# Fitting a nanobody to a FabA/FabZ dehydratase

The target is a beta-hydroxyacyl-(acyl-carrier-protein) dehydratase, FabA/FabZ, from Sporocytophaga: MLQEKNFYKVQAVEPVTEGSLKVRVELNEKHKIFEGHFPGNPVVPGVCMVQMIKEMLSSVLEKELTLVTGDNLKFMNIVNPEVNKFLDFDINYKQLEDSVIKVNNTIFFEDKVFFKFSGTFK

The starting binder is a 118-residue nanobody: QVQLQESGGGLVQAGGSLRLSCAASGYTGVINKTGWYRQAPGKEREFVAAINIIGGINYADSVKGRFTISRDNAKNTVYLQMNSLKPEDTAVYYCAARELGSKRYGYWGQGTQVTVSS

Here is the predicted structure of the unmutated complex.
Amino acid sequence: MLQEKNFYKVQAVEPVTEGSLKVRVELNEKHKIFEGHFPGNPVVPGVCMVQMIKEMLSSVLEKELTLVTGDNLKFMNIVNPEVNKFLDFDINYKQLEDSVIKVNNTIFFEDKVFFKFSGTFK
Amino acid sequence: QVQLQESGGGLVQAGGSLRLSCAASGYTGVINKTGWYRQAPGKEREFVAAINIIGGINYADSVKGRFTISRDNAKNTVYLQMNSLKPEDTAVYYCAARELGSKRYGYWGQGTQVTVSS
């Protein structure tokens, strides 16, 4: 888990309404992933953003989730952890039949949107 | 950085009711789950009830139907309404909180005594 490897830490979690969460995280810009991605120019990989969504949702639902589909992924702005140290996750989810969970998420901070994801987990 | 304070314990006759409160203070925004545990003399601490941030609730089988856990987000307080109390409910009741992403309760209160007389 990226959280256990100190890639990020949760600063706050807040339910907004049923099926809607806001989570603020702090990235660790000194994490060794950024030594390789990319030297001198750290960038959060897209796969790490999806992994963070999974980890936070898994923790809140108290279920071990696996990504089933990535229906739509939009990369709006690059996340540089030295400049974009804090991220807000607006997570909307709906539990469907057969333990499937449909998710829509926006990652942003203040006025800047970095990433949009829609997909399913189980 | 999270402090938990229990209140509402005391002495009550069998069949009676008590309401426990667990007030959280400090950096409470990290809390994903708050629960109650109890420990009777000579026994291990056992789970009683818990509520998570999205409203999911779990009870130990021994208290189902008699105890109700609830949360007041505005007051950062979790309540345990205990009805139809039995002498075997006698214990020190502890409030505990778990951060998002943690598998263990990292914050514990000092406990409040509940004594149920027959």
């Amino acid at each position: 888990m990226l959280q256990e490897k100190n890639f990020y830490k949760v600063q706050a979690v807040e339910p907004v309404t049923e099926g809607s969460l806001k989570v603020r995280v702090e990235l660790n810009e000194k994490h060794k992933i950024f030594e390789g991605h990319f030297p001198g120019n750290p960038v959060v990989p897209g796969v790490c953003m999806v992994q963070m969504i999974k980890e936070m949702l898994s923790s809140v639902l108290e279920k071990e989730l696996t990504l089933v589909t990535g229906d739509n992924l939009k990369f709006m702005n690059i996340v540089n952890p030295e400049v974009n140290k804090f991220l807000d996750f607006d997570i909307n989810y709906k539990q469907l039949e057969d333990s499937v969970i449909k998710v829509n998420n926006t990652i942003f901070f203040e006025d800047k949107v970095f990433f949009k994801f829609s997909g399913t987990f189980k | 950085q999270v402090q938990l304070q229990e209140s509402g314990g005391g002495l009550v006759q069998a069949g009676g009711s008590l309401r426990l409160s667990c007030a959280a203070s400090g950096y409470t925004g990290v809390i994903n789950k708050t629960g109650w545990y109890r420990q009777a003399p000579g026994k291990e601490r056992e789970f009683v009830a818990a509520i998570n941030i999205i409203g999911g609730i779990n009870y130990a089988d021994s208290v189902k139907g008699r105890f109700t856990i609830s949360r007041d987000n505005a007051k950062n307080t979790v309540y345990l309404q205990m009805n139809s109390l039995k002498p075997e409910d006698t214990a020190v009741y502890y409030c505990a909180a778990r951060e998002l992403g943690s598998k263990r309760y990292g914050y514990w209160g000092q406990g409040t005594q509940v004594t149920v007389s027959s």

The target site combines strand residues, including Tyr8, Val10, Gln11, Val13 and Pro15, with helical residues such as Gln3, Glu55, Met56, Ser59 and Val60, and the loop residue Glu62. All three of the nanobody's binding loops take part. CDR1 hydrogen-bonds to the strand backbone, CDR2 and CDR3 lay nonpolar side chains against target valines, and each loop has a polar contact with target Glu62.

Numbering runs sequentially along each chain, without an antibody scheme, and every mutation is in the binder. All structures and binding effects here are computed, and none has been checked by experiment.

## Mutant 1

What happens with leucine in place of Asn32 in CDR1 and lysine in place of Arg98 in CDR3?

The mutant is a better predicted binder and becomes the running best. Asn32 hydrogen-bonds to the backbone of target Ser59, whereas leucine rests against target Glu62. Lys98 does not keep arginine's salt bridge to that glutamate, and binder Leu100 loses touch with target Val60. These polar links appear dispensable, but the contacts do not show which mutation brings the gain.

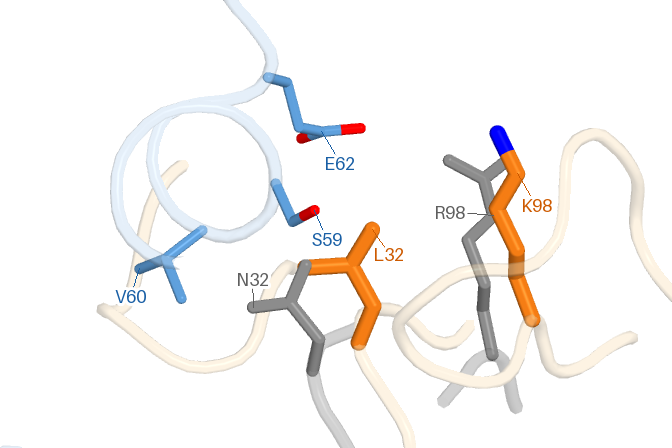
Leucine in place of Asn32 and lysine in place of Arg98, with old side chains gray, new ones orange, and target Ser59, Val60 and Glu62 blue. Only one of the repeated predictions is pictured each time, with dashes for its possible hydrogen bonds; the text follows the consensus of the predictions, so the two can differ.

## Mutant 2

How does the binder fare with asparagine in place of Leu32 and, in CDR2, leucine in place of Ile53?

It is inferior by the score, so the running best stands. Asn32 regains its hydrogen bond to target Ser59, and Leu53 touches target Pro15 as well as Val13. The decline fits a preference for leucine at 32, although the altered branching at 53 could also be responsible.

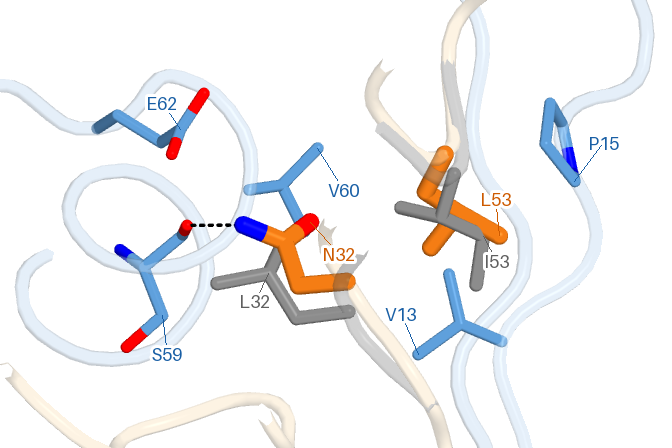
Leucine in place of Ile53 and asparagine in place of Leu32, with target Val13, Pro15 and Ser59.

## Mutant 3

What follows from glutamate in place of Ile54 in CDR2 and proline in place of Leu100 in CDR3?

Predicted binding is far weaker, and neither mutation is kept. In the running best, Ile54 covers target Val60 and Leu100 meets target Val10 and Ser59. The mutant cannot be placed reliably. A charge beside a nonpolar patch and a proline constraining the loop are both plausible causes.

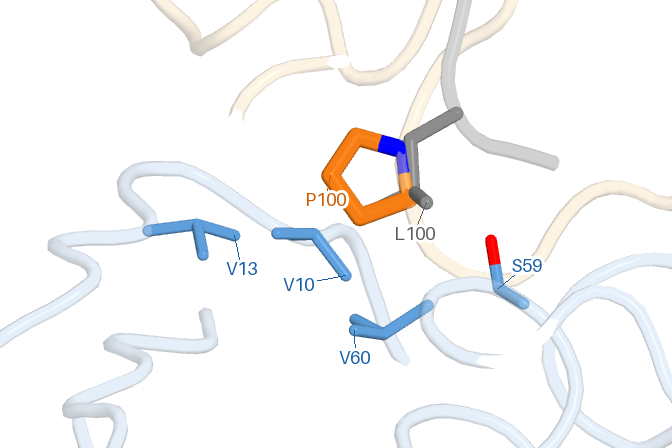
Proline in place of Leu100, with target Val10, Val13, Ser59 and Val60.

## Mutant 4

What does leucine in place of Gly101 do in CDR3?

This mutant is predicted to bind more tightly and takes over as the running best. Glycine only grazes target Gln3. Leucine reaches target Met1, Gln3, Tyr8, Glu55 and Ser59, and its backbone hydrogen-bonds to that serine. Binder Leu32 also shifts from target Glu62 to Ser59. The gain probably comes from filling space between strand and helix that glycine leaves empty.

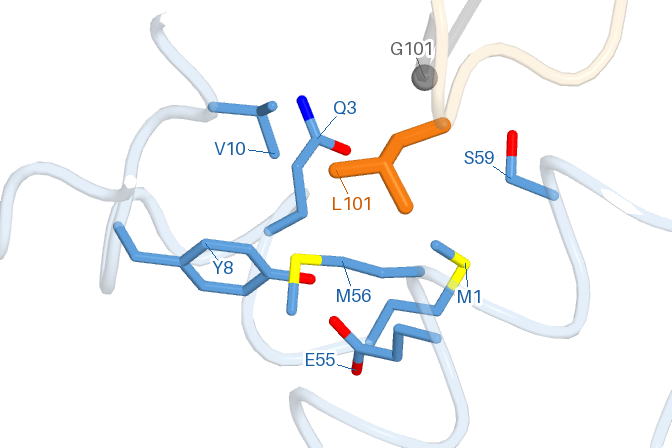
Leucine in place of Gly101, with target Gln3, Tyr8, Glu55 and Ser59.

## Mutant 5

What comes of valine in place of Leu100 and glutamate in place of Arg104, both in CDR3?

The pair is superior by the score and is carried forward. Valine keeps leucine's contact with target Val10 but trades Ser59 and Val60 for Val13, while binder Gly29 gains a backbone hydrogen bond with target Val13. Position 104 has no lasting contact before or after. A closer fit to the strand may explain the gain, though the charge reversal could contribute.

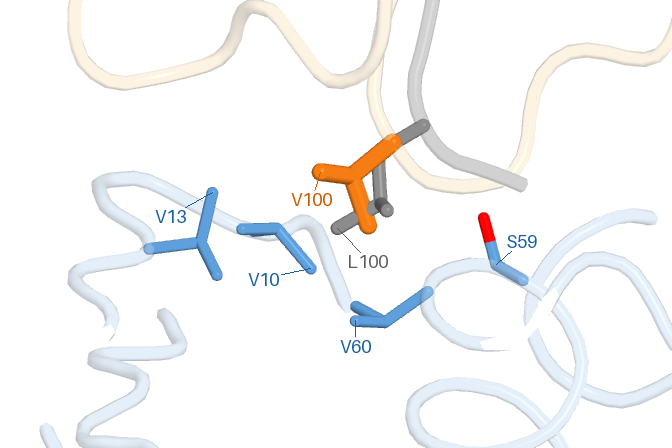
Valine in place of Leu100, with target Val10, Val13, Ser59 and Val60.

## Mutant 6

How does proline in place of Gly29, in CDR1, affect the design?

Predicted binding is about the same, and glycine stays. Proline preserves the backbone hydrogen bond with target Val13 and adds contact with target Ala12, while binder Tyr27 engages target Gln11. These additions bring no evident benefit.

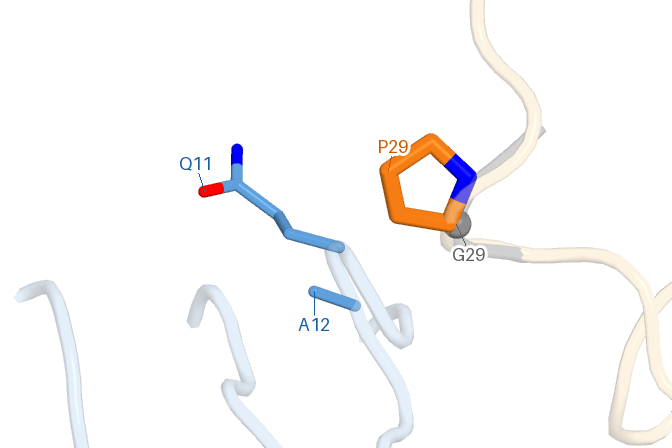
Proline in place of Gly29, with target Gln11 and Ala12.

## Mutant 7

What happens with glutamine in place of Val30 in CDR1 and tyrosine in place of Leu101?

The result is a far poorer predicted binder and is set aside. Gln30 exchanges valine's packing against target Gln11 for a hydrogen bond to the backbone of target Val10. Leu101 sits in a pocket formed by target Gln3, Tyr8, Val10, Glu55 and Met56. Tyrosine loses Met56 there, but touches target Met1 and hydrogen-bonds to target Tyr8. Burying either new polar group may cost more than its hydrogen bond returns.

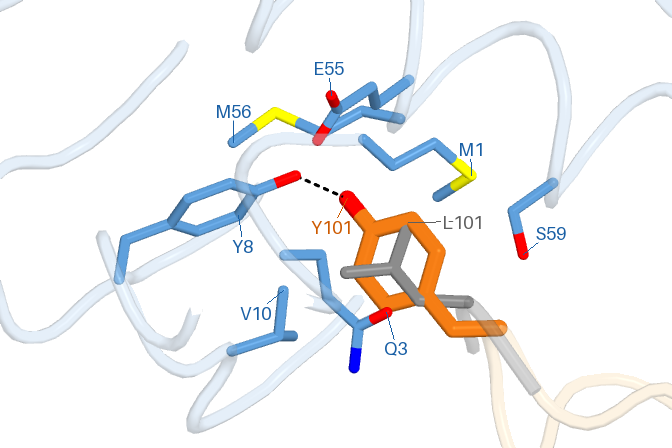
Tyrosine in place of Leu101, with target Met1, Tyr8, Val10 and Met56.

## Mutant 8

What is the effect of isoleucine in place of Val30 and valine in place of Leu101?

The mutant is far inferior by the score, leaving the running best unchanged. Its position on the target is too uncertain to read new contacts. Valine may be too short to reach target Tyr8 and Met56 as leucine does, but extra bulk at binder position 30, beside target Gln11, could also matter.

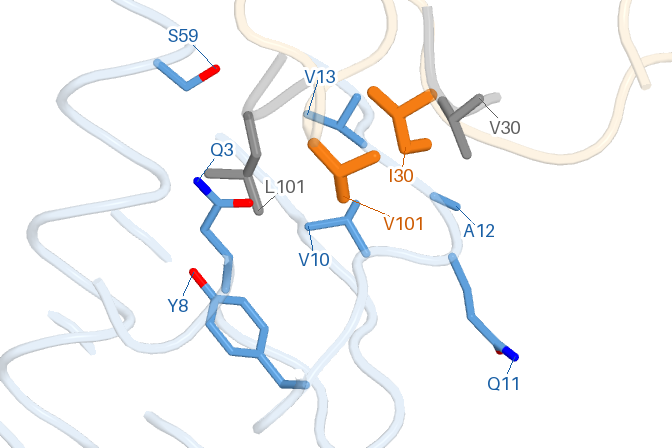
Valine in place of Leu101 and isoleucine in place of Val30, overlaid on the earlier design's pose with target Tyr8, Val10 and Gln11.

## Mutant 9

How do arginine in place of Asn52 in CDR2 and aspartate in place of Leu101 fare?

Together they give a much poorer predicted binder, and both are dropped. Asn52 hydrogen-bonds to target Glu62 in the running best. Arginine could in principle pair with that glutamate, but no dependable model of the complex emerges. Aspartate is a likely liability, bringing negative charge to a partly nonpolar pocket beside target Glu55.

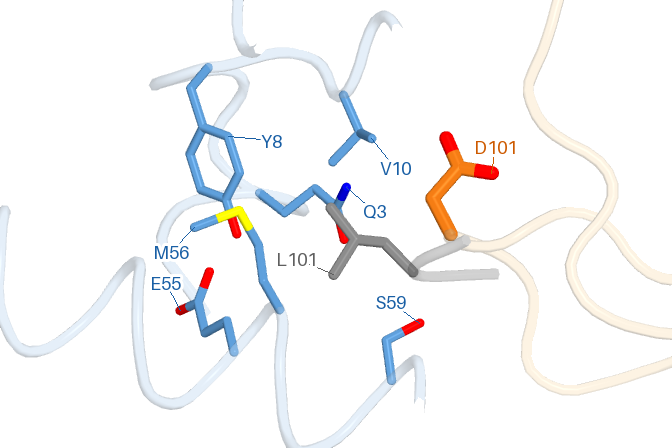
Aspartate in place of Leu101, with target Tyr8, Val10, Glu55 and Met56.

## Mutant 10

What does phenylalanine in place of Val100 do?

It weakens predicted binding, so valine remains. The ring keeps target Val10 and Val13 and adds Val23, Met56, Ser59 and Val60, while binder Lys103 gains a salt bridge with target Glu64. However, binder Gly29 loses its backbone hydrogen bond with target Val13. The bulky ring may push CDR1 out of its preferred fit along the strand.

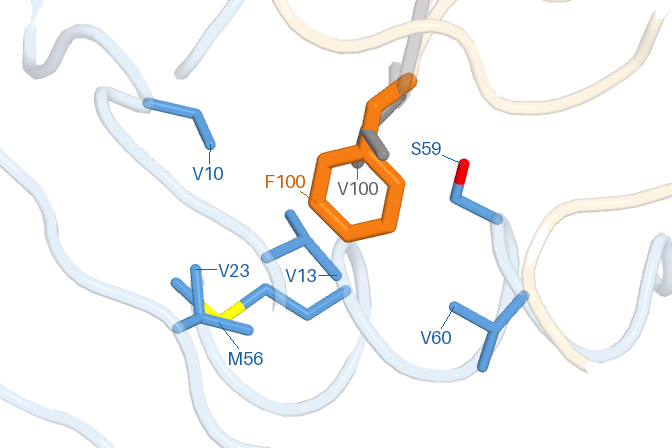
Phenylalanine in place of Val100, with target Val10, Val13, Val23 and Met56.

## Mutant 11

What follows from lysine in place of Leu101?

The mutant is predicted to bind far more weakly and is discarded. Leucine's pocket includes target Glu55, a possible partner for lysine, yet the mutant finds no trustworthy placement. The cost of holding a charge near target Val10 and Met56 probably outweighs any attraction.

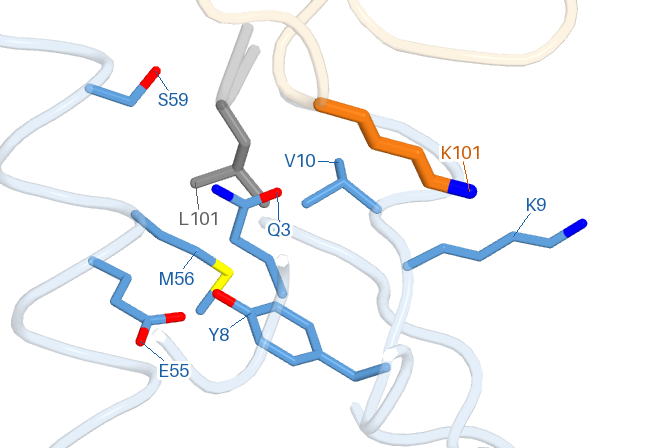
Lysine in place of Leu101, overlaid on the earlier design's pose with target Val10, Glu55 and Met56.

## Mutant 12

What happens in CDR1 with alanine in place of Leu32 and glycine in place of Lys33?

This is a poorer predicted binder, and the running best holds. Leu32 lies against target Ser59 and Val60, and Lys33 forms a salt bridge with target Glu62. Neither small replacement keeps a steady contact. Binder Lys98 picks up a bridge to the same glutamate, apparently too little to offset the lost packing or glycine's added flexibility.

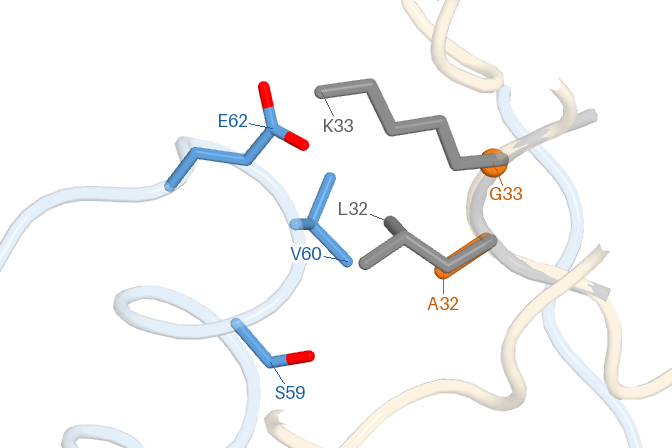
Alanine in place of Leu32 and glycine in place of Lys33, with target Ser59, Val60 and Glu62.

## Mutant 13

How does the design respond to isoleucine in place of Leu101?

By the score it is far inferior, and leucine is retained. Isoleucine still meets target Gln3, Glu55 and Ser59 but loses Tyr8, Val10 and Met56. Binder Gly29 and Val100 also let go of target Val13. Since the two side chains are isomers, shape is the likely cause: branching next to the backbone seems to keep isoleucine out of the pocket.

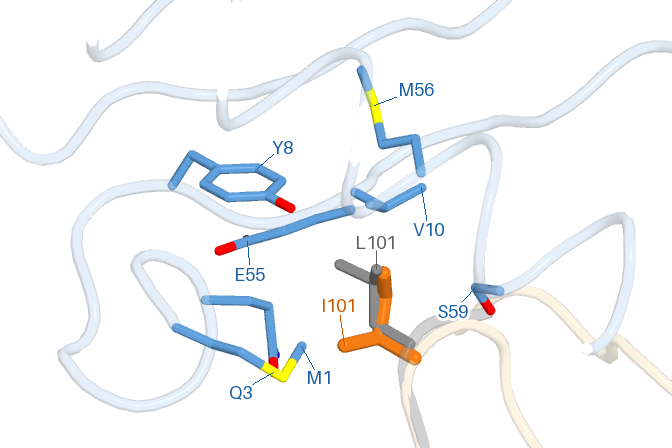
Isoleucine in place of Leu101, with target Gln3, Tyr8, Val10 and Met56.

## Mutant 14

What is the effect of serine in place of Gly29?

The mutant is roughly level by the score, so glycine stays. Serine keeps the backbone hydrogen bond with target Val13, adds a hydrogen bond to the backbone of target Gln11 and touches Ala12 beside it. As with proline, the shared backbone interaction seems to matter more than the side chain.

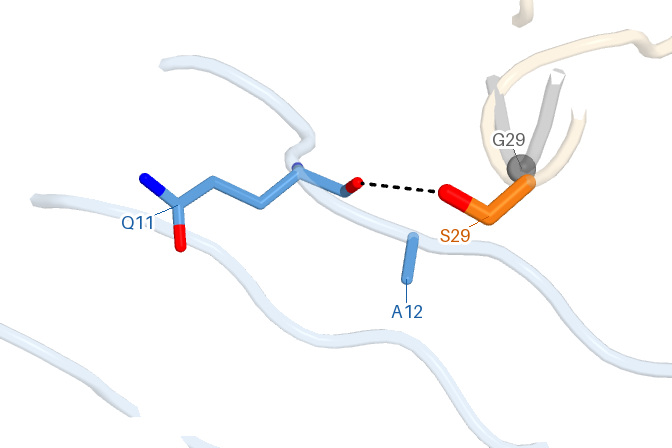
Serine in place of Gly29, with target Gln11 and Ala12.

## Mutant 15

What comes of alanine in place of Ile54 and methionine in place of Leu101?

Binding is predicted to be weaker, and neither is adopted. Ile54 sits against target Val60 and Leu61, which alanine only brushes. Methionine retains most of leucine's pocket contacts but misses target Tyr8. Either loss of packing could explain the decline, which comes despite a new hydrogen bond from binder Asn52 to the backbone of target Val60.

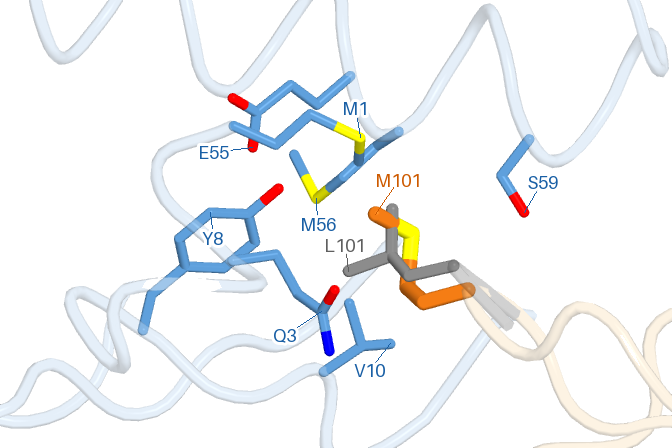
Methionine in place of Leu101, with target Tyr8, Val10, Glu55 and Met56.

## Mutant 16

How does the binder fare with threonine in place of Val30 and, in CDR3, glutamate in place of Ser102?

It is predicted to bind more tightly, and both mutations join the running best. Threonine keeps valine's contact with target Gln11 and adds Val10, while binder Tyr27 gains a hydrogen bond to the backbone of target Gln11. Ser102 has no steady contact, and glutamate only skims target Gln3. Threonine, shaped like valine but more polar, may suit this stretch of strand, though its effect cannot be separated from glutamate's.

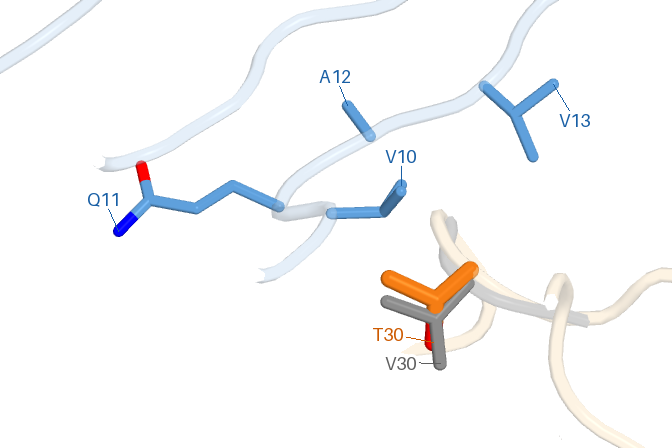
Threonine in place of Val30, with target Val10, Gln11, Ala12 and Val13.

## Mutant 17

What happens with tryptophan in place of Tyr27 in CDR1 and threonine in place of Ile53?

The mutant is a far poorer predicted binder and is not kept. Tryptophan hydrogen-bonds to the backbone of target Gln11, as tyrosine does. Threonine keeps isoleucine's contact with target Pro15 but loses Val13. Reduced nonpolar cover of that valine is a plausible cause, although the larger ring at 27 may share the blame.

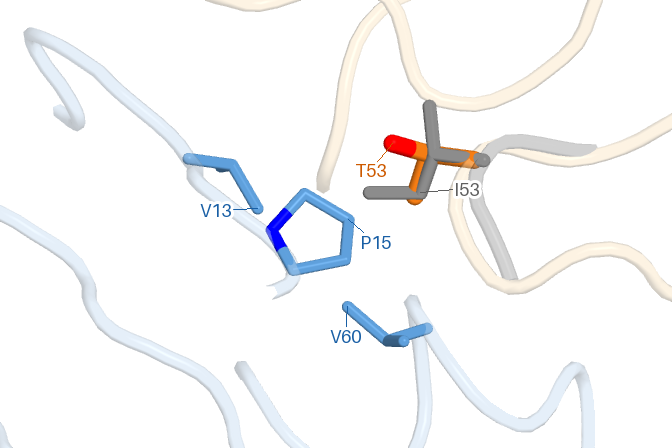
Threonine in place of Ile53, with target Val13, Pro15 and Val60.

## Mutant 18

What follows from leucine in place of Val100 and tyrosine in place of Leu101?

The pair is inferior by the score, and the running best stands. Leu100 touches target Val10 and Ser59 instead of Val13. Tyr101 keeps all of leucine's pocket partners, adds packing with target Met1 and Ser59, and hydrogen-bonds to target Tyr8. The contacts do not clearly explain the decline, though losing target Val13 or crowding the pocket may contribute.

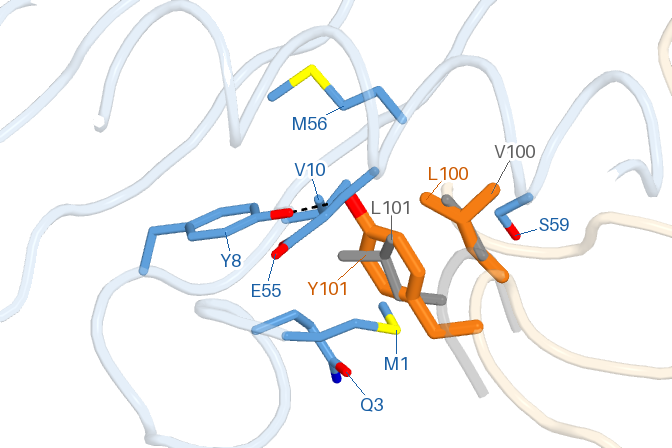
Tyrosine in place of Leu101 and leucine in place of Val100, with target Tyr8, Val10, Met56 and Ser59.

## The final design

The best design overall is mutant 16: QVQLQESGGGLVQAGGSLRLSCAASGYTGTILKTGWYRQAPGKEREFVAAINIIGGINYADSVKGRFTISRDNAKNTVYLQMNSLKPEDTAVYYCAAKEVLEKEYGYWGQGTQVTVSS

It is a far better predicted binder than the start, and its interface is modeled with confidence. It carries forward Thr30, Leu32, Lys98, Val100, Leu101, Glu102 and Glu104.

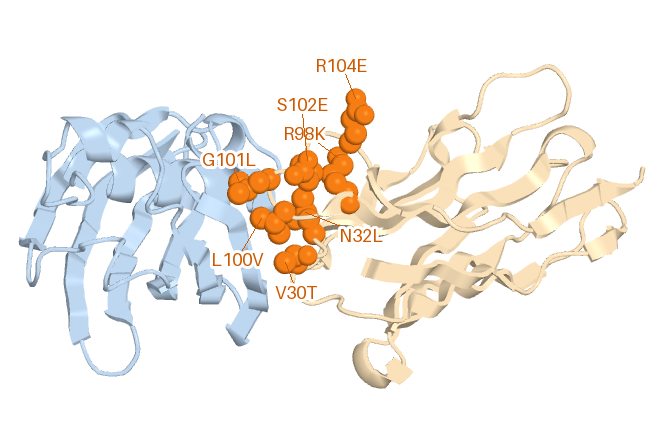
The whole final complex, with the target pale blue, the binder pale orange and side chains that differ from the start as orange spheres.

## What this target wants

The predictions most clearly favor leucine at binder position 101, filling the pocket of target Gln3, Tyr8, Val10, Glu55 and Met56 while its backbone bonds to target Ser59. Glycine there is inferior, and isoleucine and lysine are far inferior. Valine, aspartate, methionine and tyrosine also appear only in poorer predicted binders, though always alongside another mutation.

Along the target strand, the models favor a compact valine at binder position 100 against target Val13, and backbone pairing with that same residue from binder position 29, where glycine, proline and serine serve about equally. Binder Tyr27 and Thr30 hold target Gln11. Across the rest of the site, the favored design keeps nonpolar binder side chains: Ile53 on target Val13 and Pro15, and Leu32 and Ile54 on target Val60. Binder Lys33 and Asn52 supply a positive charge and a hydrogen bond for target Glu62.

The predictions argue against charge or branching near the backbone at binder position 101, a bulky ring at 100 and, less certainly, smaller or more polar side chains at 32, 53 and 54 or removal of the lysine at 33. They favor side chains that fit while preserving the strand pairing over those that simply touch more of the target.